The antibody Fv covers a largely charged surface of a bacterial acylphosphatase, made of two helices and the loops and strands beside them. Acidic side chains dominate one part of this patch, while basic ones cluster toward the end of the second helix.

Target sequence: MPQLFTITGRVQGVGFRAFTKDVAEEIGIRGWVRNRADGSVEALADGDLDAFEARLRKGPPASRVEGVTRTPSDEPVGDGFAIRR

Starting Fv: VH: QVHLVQSGSELKKPGASVKVSCKASGYTFTKYNMKWVRQAPGQGLEWMGWILPRTGKPAYAQGFTGRFVFSLDTSVDTAFLEISSLKTEDTGIYYCATDAGNRGEEIPYSSANFAVWGRGTLVTVSS VL: QSVLTQPPSASGTPGQSVNISCSGSSSDFEYAYVYWYQQLPGTAPKLLIYRNNQRPSGVPDRFSGSKSDTSASLAISGLRSEDEADYYCATNDVNGPAVLFGGGTKLTVL

The predicted pose of the binder on its target:
């Protein structure tokens, strides 16, 4: 089942979405990532979600991740992993 | 039920090659990575790498970037490990594993890194 | 690089409790979940604990896990002779796609 991730902290304007897409392609995660108006990053993901979370908790070098939460989602995932608006 | 069925034991001489198979069933093969682990006699578990069935693209751990090749045949949901130029130190048990969980075992939506393992294929390399 | 350190052996008597430790060599350990695998003699490893402290269906509750920022522990209470096995901790490498295994702990039940 896909899960919806919310990543908080200094996570926008630091290359987080590109990092997330690179990680997803590396470990085979399907879904998408986007910035939220409240300053968080949001991702829908299916695959090896514990590996995905561990990479996101560290984040790219310029980021400072303060929290990662995930909740089950009914939203279907497509093929591959995309950056969304 | 998720099952990984590995090919049988192999006895080889140094310099030969071997191809181990791992046939998957009970899940969508392209949805989950296939991971490979080596265990030398009396030694611990060693992660060798994985292959993405969706793309056929492998990733290899340090030390496994030469004589070791991961491949797939998605028409029969089977992963392969080929070892060329066998050395006596290649002797060991080779496991395949996936993070796809068994529904009946109630491993919920979290992907455990090695949720289901094959029984292993013993490869013995001796002169 | 990151290393997971386990004691090479542990022992206990039936009915007692034993703890098997797993420590990371790097501050990156705090970011990853810890998994435990049981390998009975002559068999494939089996998932025993996932996500630090969760048990798959069929794993008795006398097996439990815990984790801090620097270490993890597998606790086995009510020790039985069938618990004699090798135990491995594992984590995801947070700098790449790798999985890190500890060296394993041989548990002897005396």
């Amino acid at each position: 089942m896909p899960q919806l991730f919310t990543i908080t902290g200094r996570v926008q304007g630091v290359g987080f979405r590109a990092f997330t897409k690179d990680v997803a392609e590396e470990i085979g995660i399907r879904g998408w990532v986007r910035n939220r108006a409240d300053g968080s990053v949001e991702a829908l993901a299916d695959g090896d979600l514990d590996a995905f979370e561990a990479r996101l908790r560290k984040g790219p070098p310029a980021s400072r991740v303060e929290g990662v939460t995930r909740t089950p989602s009914d939203e279907p995932v497509g093929d591959g992993f995309a950056i969304r608006r | 039920q998720v099952h990984l069925v590995q090919s049988g034991s192999e006895l080889k001489k140094p310099g030969a090659s071997v191809k181990v198979s791992c046939k998957a069933s009970g899940y969508t093969f392209t949805k989950y990575n296939m991971k490979w682990v080596r265990q030398a006699p009396g030694q611990g578990l060693e992660w060798m790498g994985w292959i993405l069935p969706r793309t056929g693209k492998p990733a290899y751990a340090q030390g496994f970037t030469g004589r070791f090749v991961f491949s797939l045949d998605t028409s029969v949901d089977t992963a392969f490990l080929e070892i060329s130029s066998l050395k006596t130190e290649d002797t060991g048990i080779y496991y395949c594993a996936t993070d796809a969980g068994n529904r009946g075992e109630e491993i919920p939506y979290s992907s455990a890194n090695f949720a289901v393992w094959g029984r292993g294929t013993l490869v013995t390399v001796s002169s | 690089q990151s290393v997971l350190t386990q004691p090479p052996s542990a022992s206990g008597t039936p009915g007692q409790s034993v703890n098997i430790s797993c420590s990371g060599s790097s501050s990156d350990f705090e970011y990853a979940y810890v998994y435990w695998y049981q390998q009975l003699p002559g068999t494939a490893p089996k998932l025993l604990i996932y996500r630090n402290n969760q048990r798959p269906s069929g794993v008795p509750d006398r097996f439990s896990g815990s984790k801090s920022d620097t270490s993890a522990s597998l606790a086995i209470s009510g020790l039985r002779s069938e618990d004699e096995a090798d135990y491995y901790c594992a984590t995801n490498d947070v700098n790449g796609p790798a999985v890190l295994f500890g060296g394993g702990t041989k548990l002897t039940v005396l």

Numbering runs sequentially along each chain. Antibody residues are always marked heavy or light, and unmarked residues belong to the target. Nothing here is measured: the structures are predicted, and each outcome is judged by a computed score for the interface.

At the start, the light chain lies along the target helix from Asp50 to Lys58, with salt bridges from light Arg51 to Asp50 and from light Asp28 to Lys58. The heavy chain covers Glu26, Ile27 and Arg30, and pairs heavy Lys31 with Asp46 and heavy Lys35 with Asp48. Each candidate is made from, and compared with, the best design so far, the baseline.

## Candidate 1: light G96A

Light G96A is superior by the score and becomes the baseline. In CDR-L3, light Gly96 makes a backbone hydrogen bond to target Arg55, whereas the alanine only grazes that residue. The contacts do not explain the gain, though alanine may help by limiting the loop's flexibility.

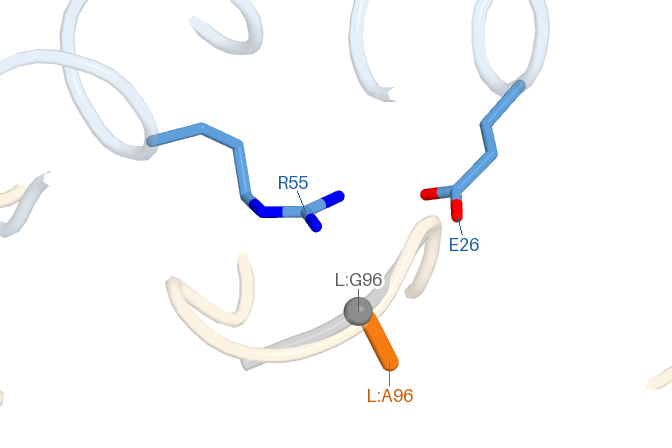
Light G96A beside target Glu26 and Arg55, with the old side chain gray, the new one orange and target residues blue. Each close-up shows one of several predicted models, with close polar atoms joined by dashes; the text counts only contacts that most of the models share.

## Candidate 2: heavy Y109G

By the score, heavy Y109G is far inferior, and the baseline stands. Heavy Tyr109, in CDR-H3, has no persistent target contact. Glycine forms a main-chain hydrogen bond with the backbone of Leu49, but heavy Leu52 loses its packing against Gly28, and light Val94 against Lys58. Those losses may outweigh the new bond.

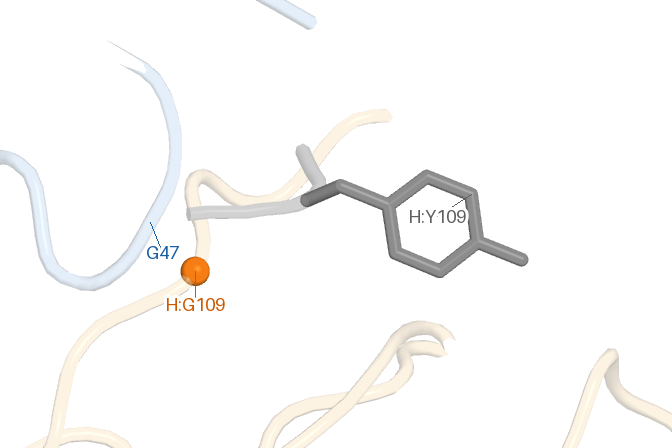
Heavy Y109G near target Gly47.

## Candidate 3: heavy L52N

Heavy L52N is far inferior by the score and is dropped. The CDR-H2 leucine rests against target Gly28; with asparagine, the complex cannot be placed reliably. A glycine leaves its backbone open for a neighbour to cover, which leucine probably does better than a polar amide.

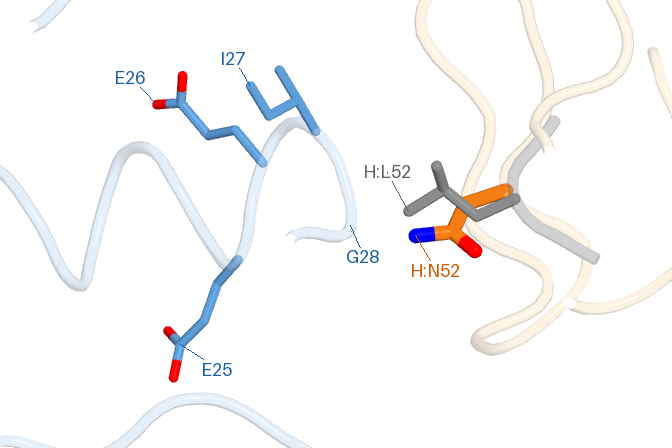
Heavy L52N with target Glu25, Glu26, Ile27 and Gly28.

## Candidate 4: heavy F114M

The score rates heavy F114M superior, so it joins light G96A in the baseline. Neither phenylalanine nor methionine keeps contact with the target from this position late in CDR-H3. The benefit is presumably indirect, perhaps because a flexible side chain settles more easily within the antibody.

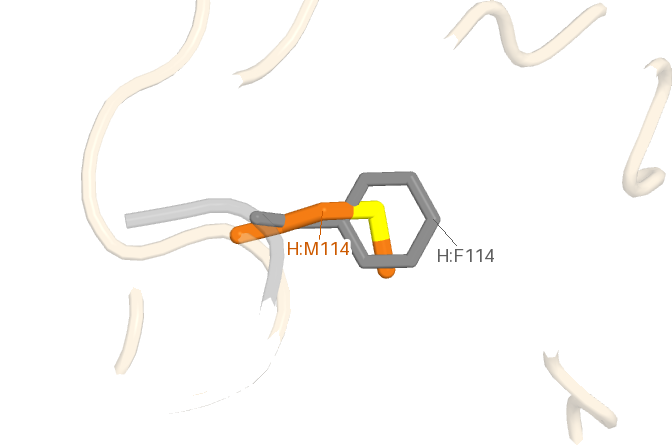
Heavy F114M, with no target residue near enough to draw.

## Candidate 5: heavy S111L, light A32R and light V94I

Together, heavy S111L, light A32R and light V94I are far inferior by the score, and none is kept. In the baseline, heavy Ser111 skims Asp48, Leu49, Asp50 and Arg70, and light Ala32 just reaches Ala54. Light Val94 lies against Ala54 and Lys58, its backbone hydrogen-bonded to Arg55. The variant has no dependable predicted arrangement. All three side chains grow, so crowding is plausible, but no single mutation can be blamed.

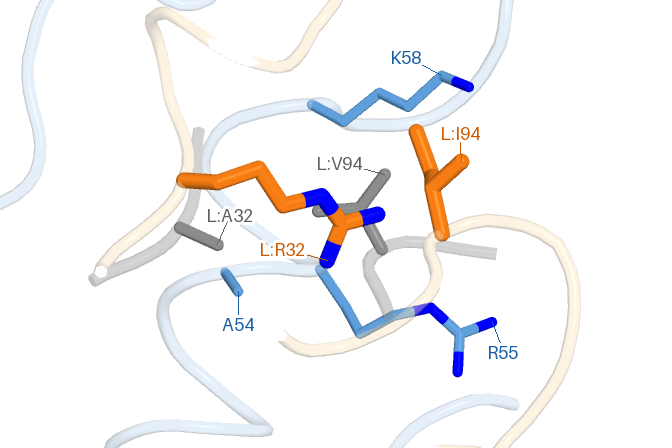
Light V94I and light A32R near target Ala54, Arg55 and Lys58, with the variant laid onto the earlier design's pose.

## Candidate 6: light P97L

Light P97L proves far inferior by the score and is set aside. The CDR-L3 proline sits against target Glu26, and with leucine the docking becomes uncertain. Proline offers a compact surface and restrains the backbone, and either property could matter here.

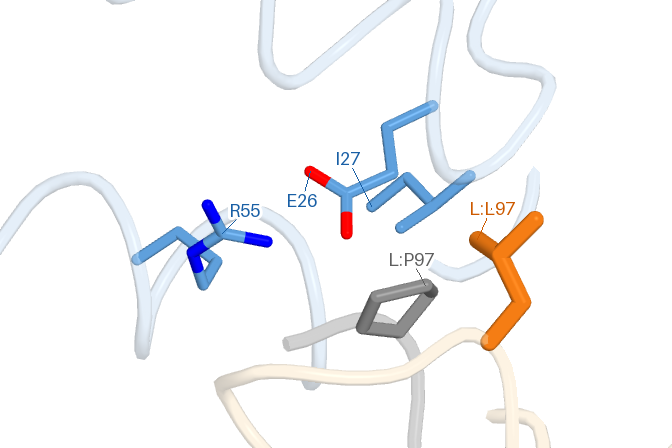
Light P97L among target Glu26, Ile27 and Arg55.

## Candidate 7: heavy Y109G

Heavy Y109G, now on the baseline containing heavy Met114, is again far inferior by the score and is not adopted. The tyrosine still has no lasting target contact, and this time glycine merely brushes Leu49 and Asp50. The mutation may loosen CDR-H3 for little return.

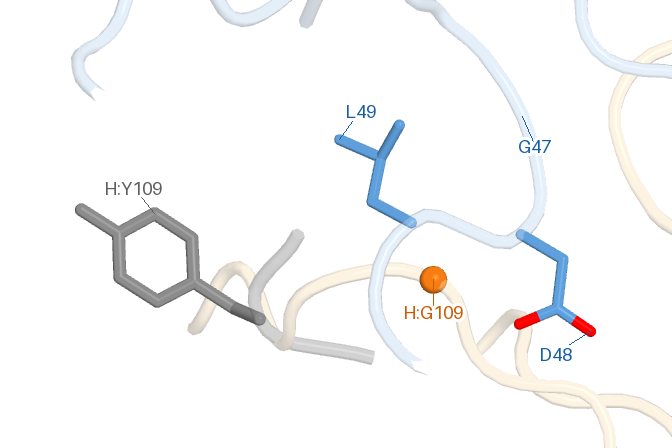
Heavy Y109G near target Gly47, Asp48 and Leu49, with the old binder laid onto the new pose.

## Candidate 8: light Y33R

With light Y33R, the design is far inferior by the score, so the tyrosine stays. This CDR-L1 residue lies against Asp50 and Glu53 and hydrogen-bonds to the latter. Arginine makes a salt bridge to Glu53 but brings its charge close to target Arg70. Also lost are the heavy Asn33 hydrogen bond to the Ile27 backbone, the heavy Lys35 bridge to Asp48, and light Asp28 packing against Lys58. Matching one acid seems a poor trade when a basic residue is so near.

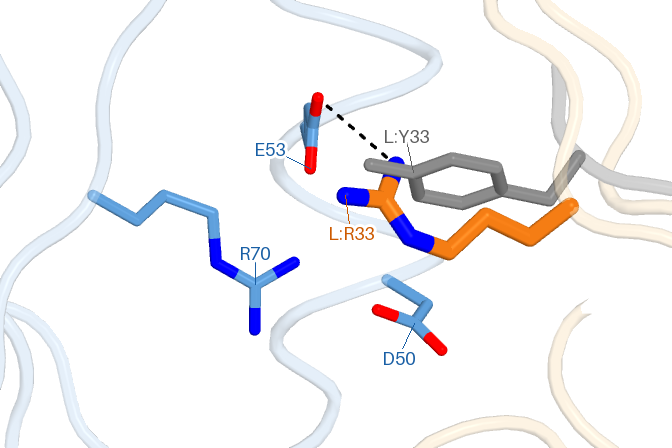
Light Y33R with target Asp50, Glu53 and Arg70.

## Candidate 9: light Y35K

Light Y35K is far inferior by the score and is discarded. Light Tyr35, in CDR-L1, hydrogen-bonds to Asp50, while lysine finds no stable partner despite its complementary charge. Heavy Arg54 also shifts its packing from Arg30 to Asp79. The rigid ring probably positions a donor in a way that lysine cannot.

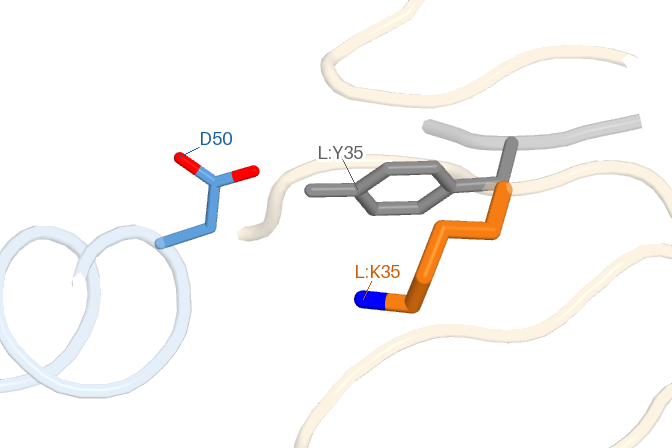
Light Y35K beside target Asp50.

## Candidate 10: light V94F

The score places light V94F as far inferior, and valine is retained. Valine fits against Ala54 and Lys58 with a backbone hydrogen bond to Arg55; phenylalanine yields no trustworthy model of the complex. The ring is likely too large for a spot where CDR-L3 approaches the helix so closely.

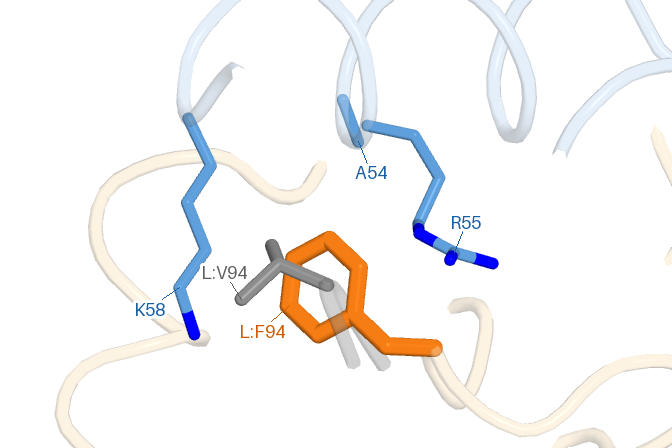
Light V94F with target Ala54, Arg55 and Lys58.

## Candidate 11: heavy R54E, light N95Y and light P97Y

The combination of heavy R54E, light N95Y and light P97Y is far inferior by the score, leaving the baseline unchanged. Beforehand, heavy Arg54 lies against Arg30, light Asn95 hydrogen-bonds to Lys58, and light Pro97 meets Glu26. Afterwards, the placement is too uncertain to read. A glutamate near target Asp79 could be repelled, and the tyrosines could crowd CDR-L3, but their effects cannot be separated.

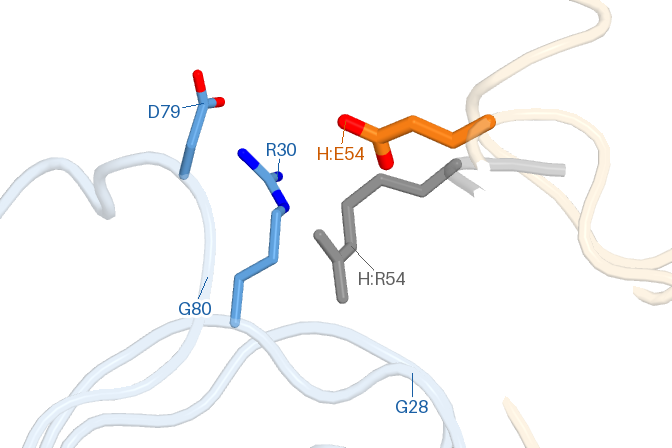
Heavy R54E near target Gly28, Arg30, Asp79 and Gly80.

## Candidate 12: light N95W

Light N95W comes out far inferior by the score and is not kept. The asparagine's hydrogen bond to Lys58 gives way to tryptophan packing against the same lysine. This suggests that a small polar partner suits the site better than a broad aromatic one.

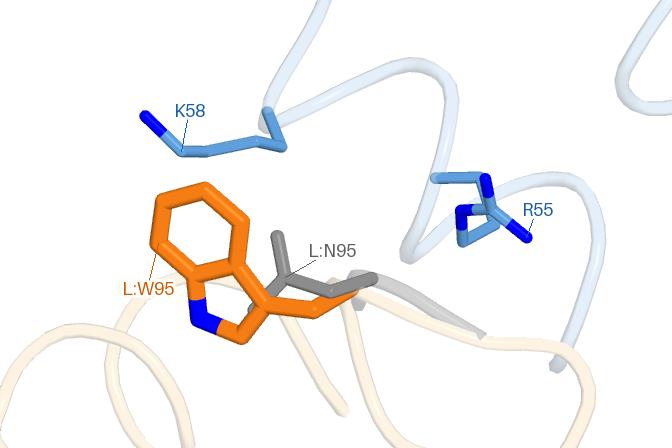
Light N95W beside target Arg55 and Lys58.

## Candidate 13: heavy I107G

Heavy I107G is about level by the score and is not carried forward. Neither residue holds a target contact from this CDR-H3 position, although light Tyr35 gains packing against Asp50. The isoleucine side chain appears to contribute little.

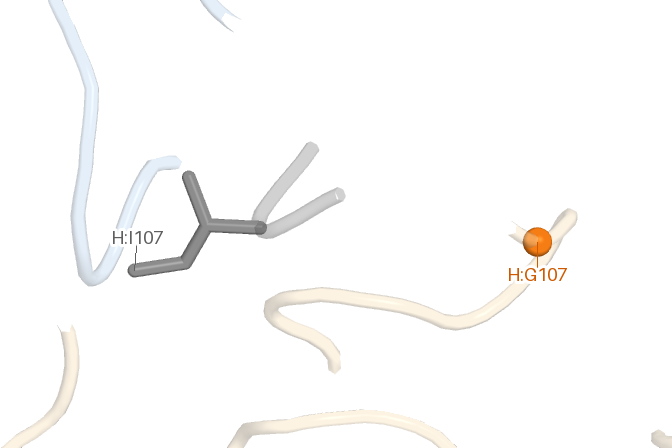
Heavy I107G, with the old binder laid onto the new pose and no target residue close enough to draw.

## Candidate 14: light R51K

By the score, light R51K is far inferior, so arginine remains. In CDR-L2, light Arg51 both packs against Asp50 and forms a salt bridge with it, despite nearby target Arg70. Lysine preserves the charge but leaves the docking unresolved. The reach and flat, hydrogen-bonding guanidinium group of arginine therefore seem important.

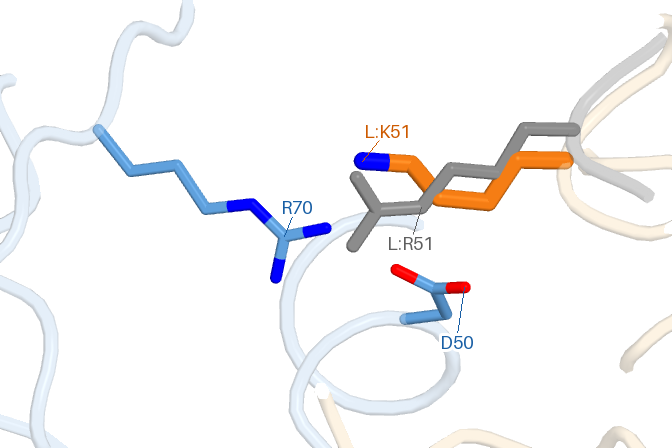
Light R51K with target Asp50 and Arg70.

## Candidate 15: light N95D

Light N95D is roughly equivalent by the score, and the baseline keeps asparagine. The hydrogen bond to Lys58 becomes a salt bridge, and light Tyr35 gains packing against Asp50. Taken with the tryptophan result, this suggests that size and polarity matter more here than charge.

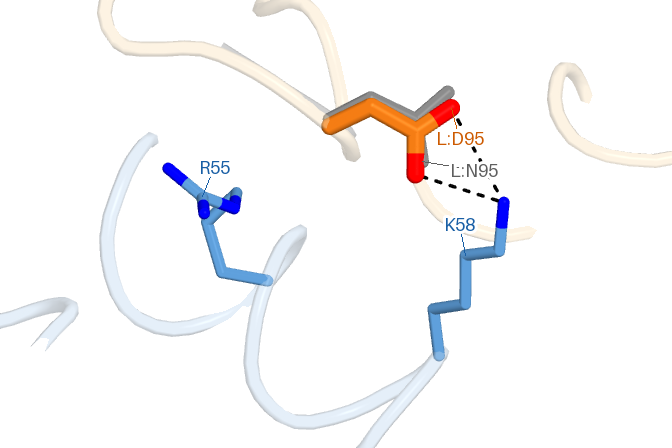
Light N95D beside target Arg55 and Lys58.

## Candidate 16: heavy K35L

Heavy K35L leaves the score about the same and is not adopted. The CDR-H1 salt bridge to Asp48 disappears, and leucine makes no regular target contact. Heavy Asn33 loses its bond to Ile27, and heavy Leu52 its packing against Gly28. Meanwhile, heavy Lys57 hydrogen-bonds to the Glu25 backbone, and heavy Tyr109 rests against Gly47 and bonds to its backbone. These gains may offset the losses.

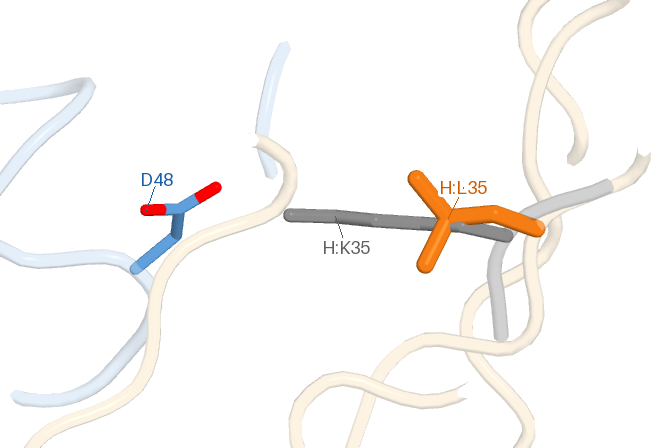
Heavy K35L near target Asp48.

## Candidate 17: light Y31G

Light Y31G is far inferior by the score and is dropped. The CDR-L1 tyrosine lies across Arg57 and Lys58, whereas glycine scarcely reaches Arg57, and light Asp28 also stops packing against Lys58. Heavy Ser110 gains packing with Asp50 and heavy Ser111 hydrogen-bonds to Asp48, but apparently these cannot replace an aromatic ring over long basic side chains.

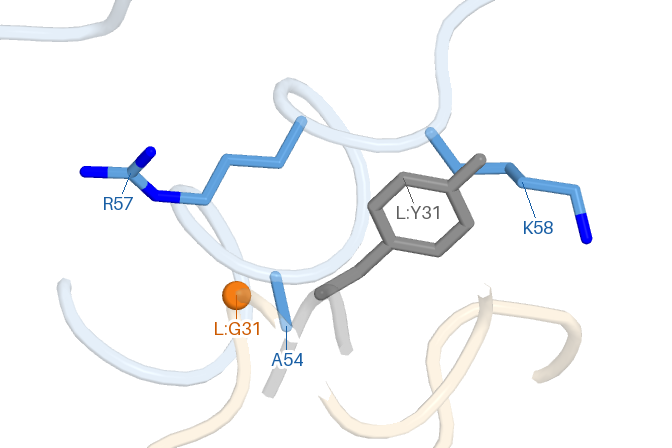
Light Y31G with target Ala54, Arg57 and Lys58.

## Candidate 18: heavy G101S, E106K and Y109G

Heavy G101S, E106K and Y109G together are far superior by the score, and all are carried forward. None of the original CDR-H3 residues has a sustained target contact, and among the replacements heavy Gly109 merely grazes Gln3. The gains lie in CDR-H1: heavy Tyr32 now rests against Gly47, and heavy Asn33 adds packing and a backbone hydrogen bond to Asp48. Light Tyr33 gives up its packing against Asp50.

A reshaped CDR-H3 may let CDR-H1 seat more closely, and replacing glutamate with lysine may suit this acidic region. No single mutation earns the credit, although the poor showing of heavy Y109G alone suggests that its companions matter.

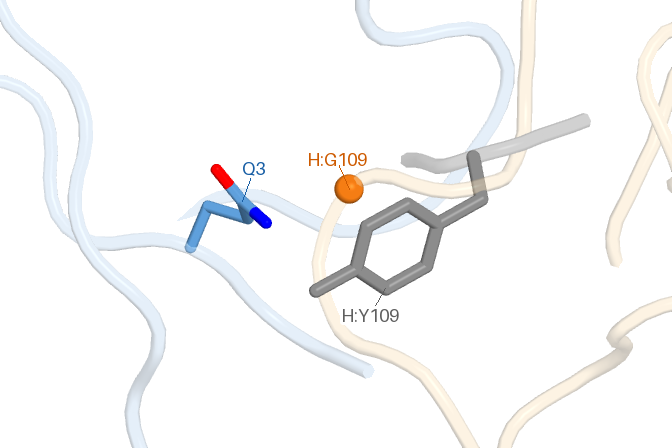
Heavy Y109G near target Gln3.

## The resulting design

Candidate 18 is the best overall, far superior to the start by the score and with a confidently predicted interface. It carries light G96A and heavy G101S, E106K, Y109G and F114M.

Final Fv: VH: QVHLVQSGSELKKPGASVKVSCKASGYTFTKYNMKWVRQAPGQGLEWMGWILPRTGKPAYAQGFTGRFVFSLDTSVDTAFLEISSLKTEDTGIYYCATDASNRGEKIPGSSANMAVWGRGTLVTVSS VL: QSVLTQPPSASGTPGQSVNISCSGSSSDFEYAYVYWYQQLPGTAPKLLIYRNNQRPSGVPDRFSGSKSDTSASLAISGLRSEDEADYYCATNDVNAPAVLFGGGTKLTVL

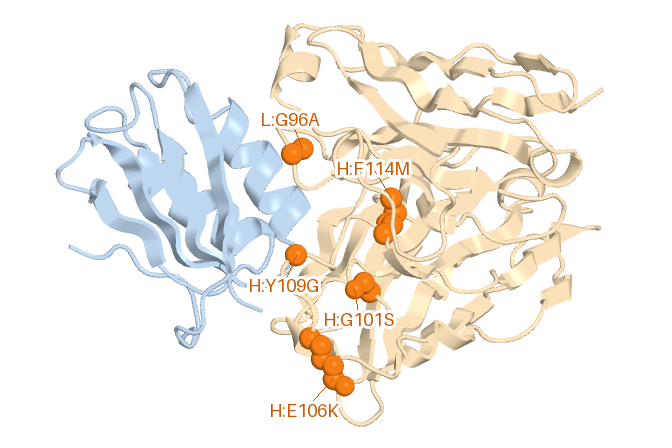
The whole final complex, with the target pale blue, the binder pale orange and side chains that differ from the start as orange spheres.

## What this target wants

The predictions favor preserving the light chain's fit along the helix from Asp50 to Lys58. That means arginine at light 51 and tyrosine at light 35 for Asp50, tyrosine at light 33 for Glu53, and tyrosine at light 31 over Arg57 and Lys58. In CDR-L3, they favor a compact valine at light 94, a small polar partner for Lys58 at light 95, alanine at light 96, and proline at light 97 against Glu26.

On the heavy side, the favored model has heavy Trp50 and Leu52 providing nonpolar cover for Ile27 and Gly28, while heavy Lys31, Tyr32 and Asn33 follow the target from Asp46 to Asp48. The heavy Lys35 salt bridge appears replaceable.

The predictions disfavor large side chains in CDR-L3, a polar amide in place of heavy Leu52, and trading contact tyrosines for positive charges simply because an acid is nearby. The computed gains come from loop positions with little direct side-chain contact, especially in CDR-H3, where a mutation that fares badly alone can still belong to a favorable combination.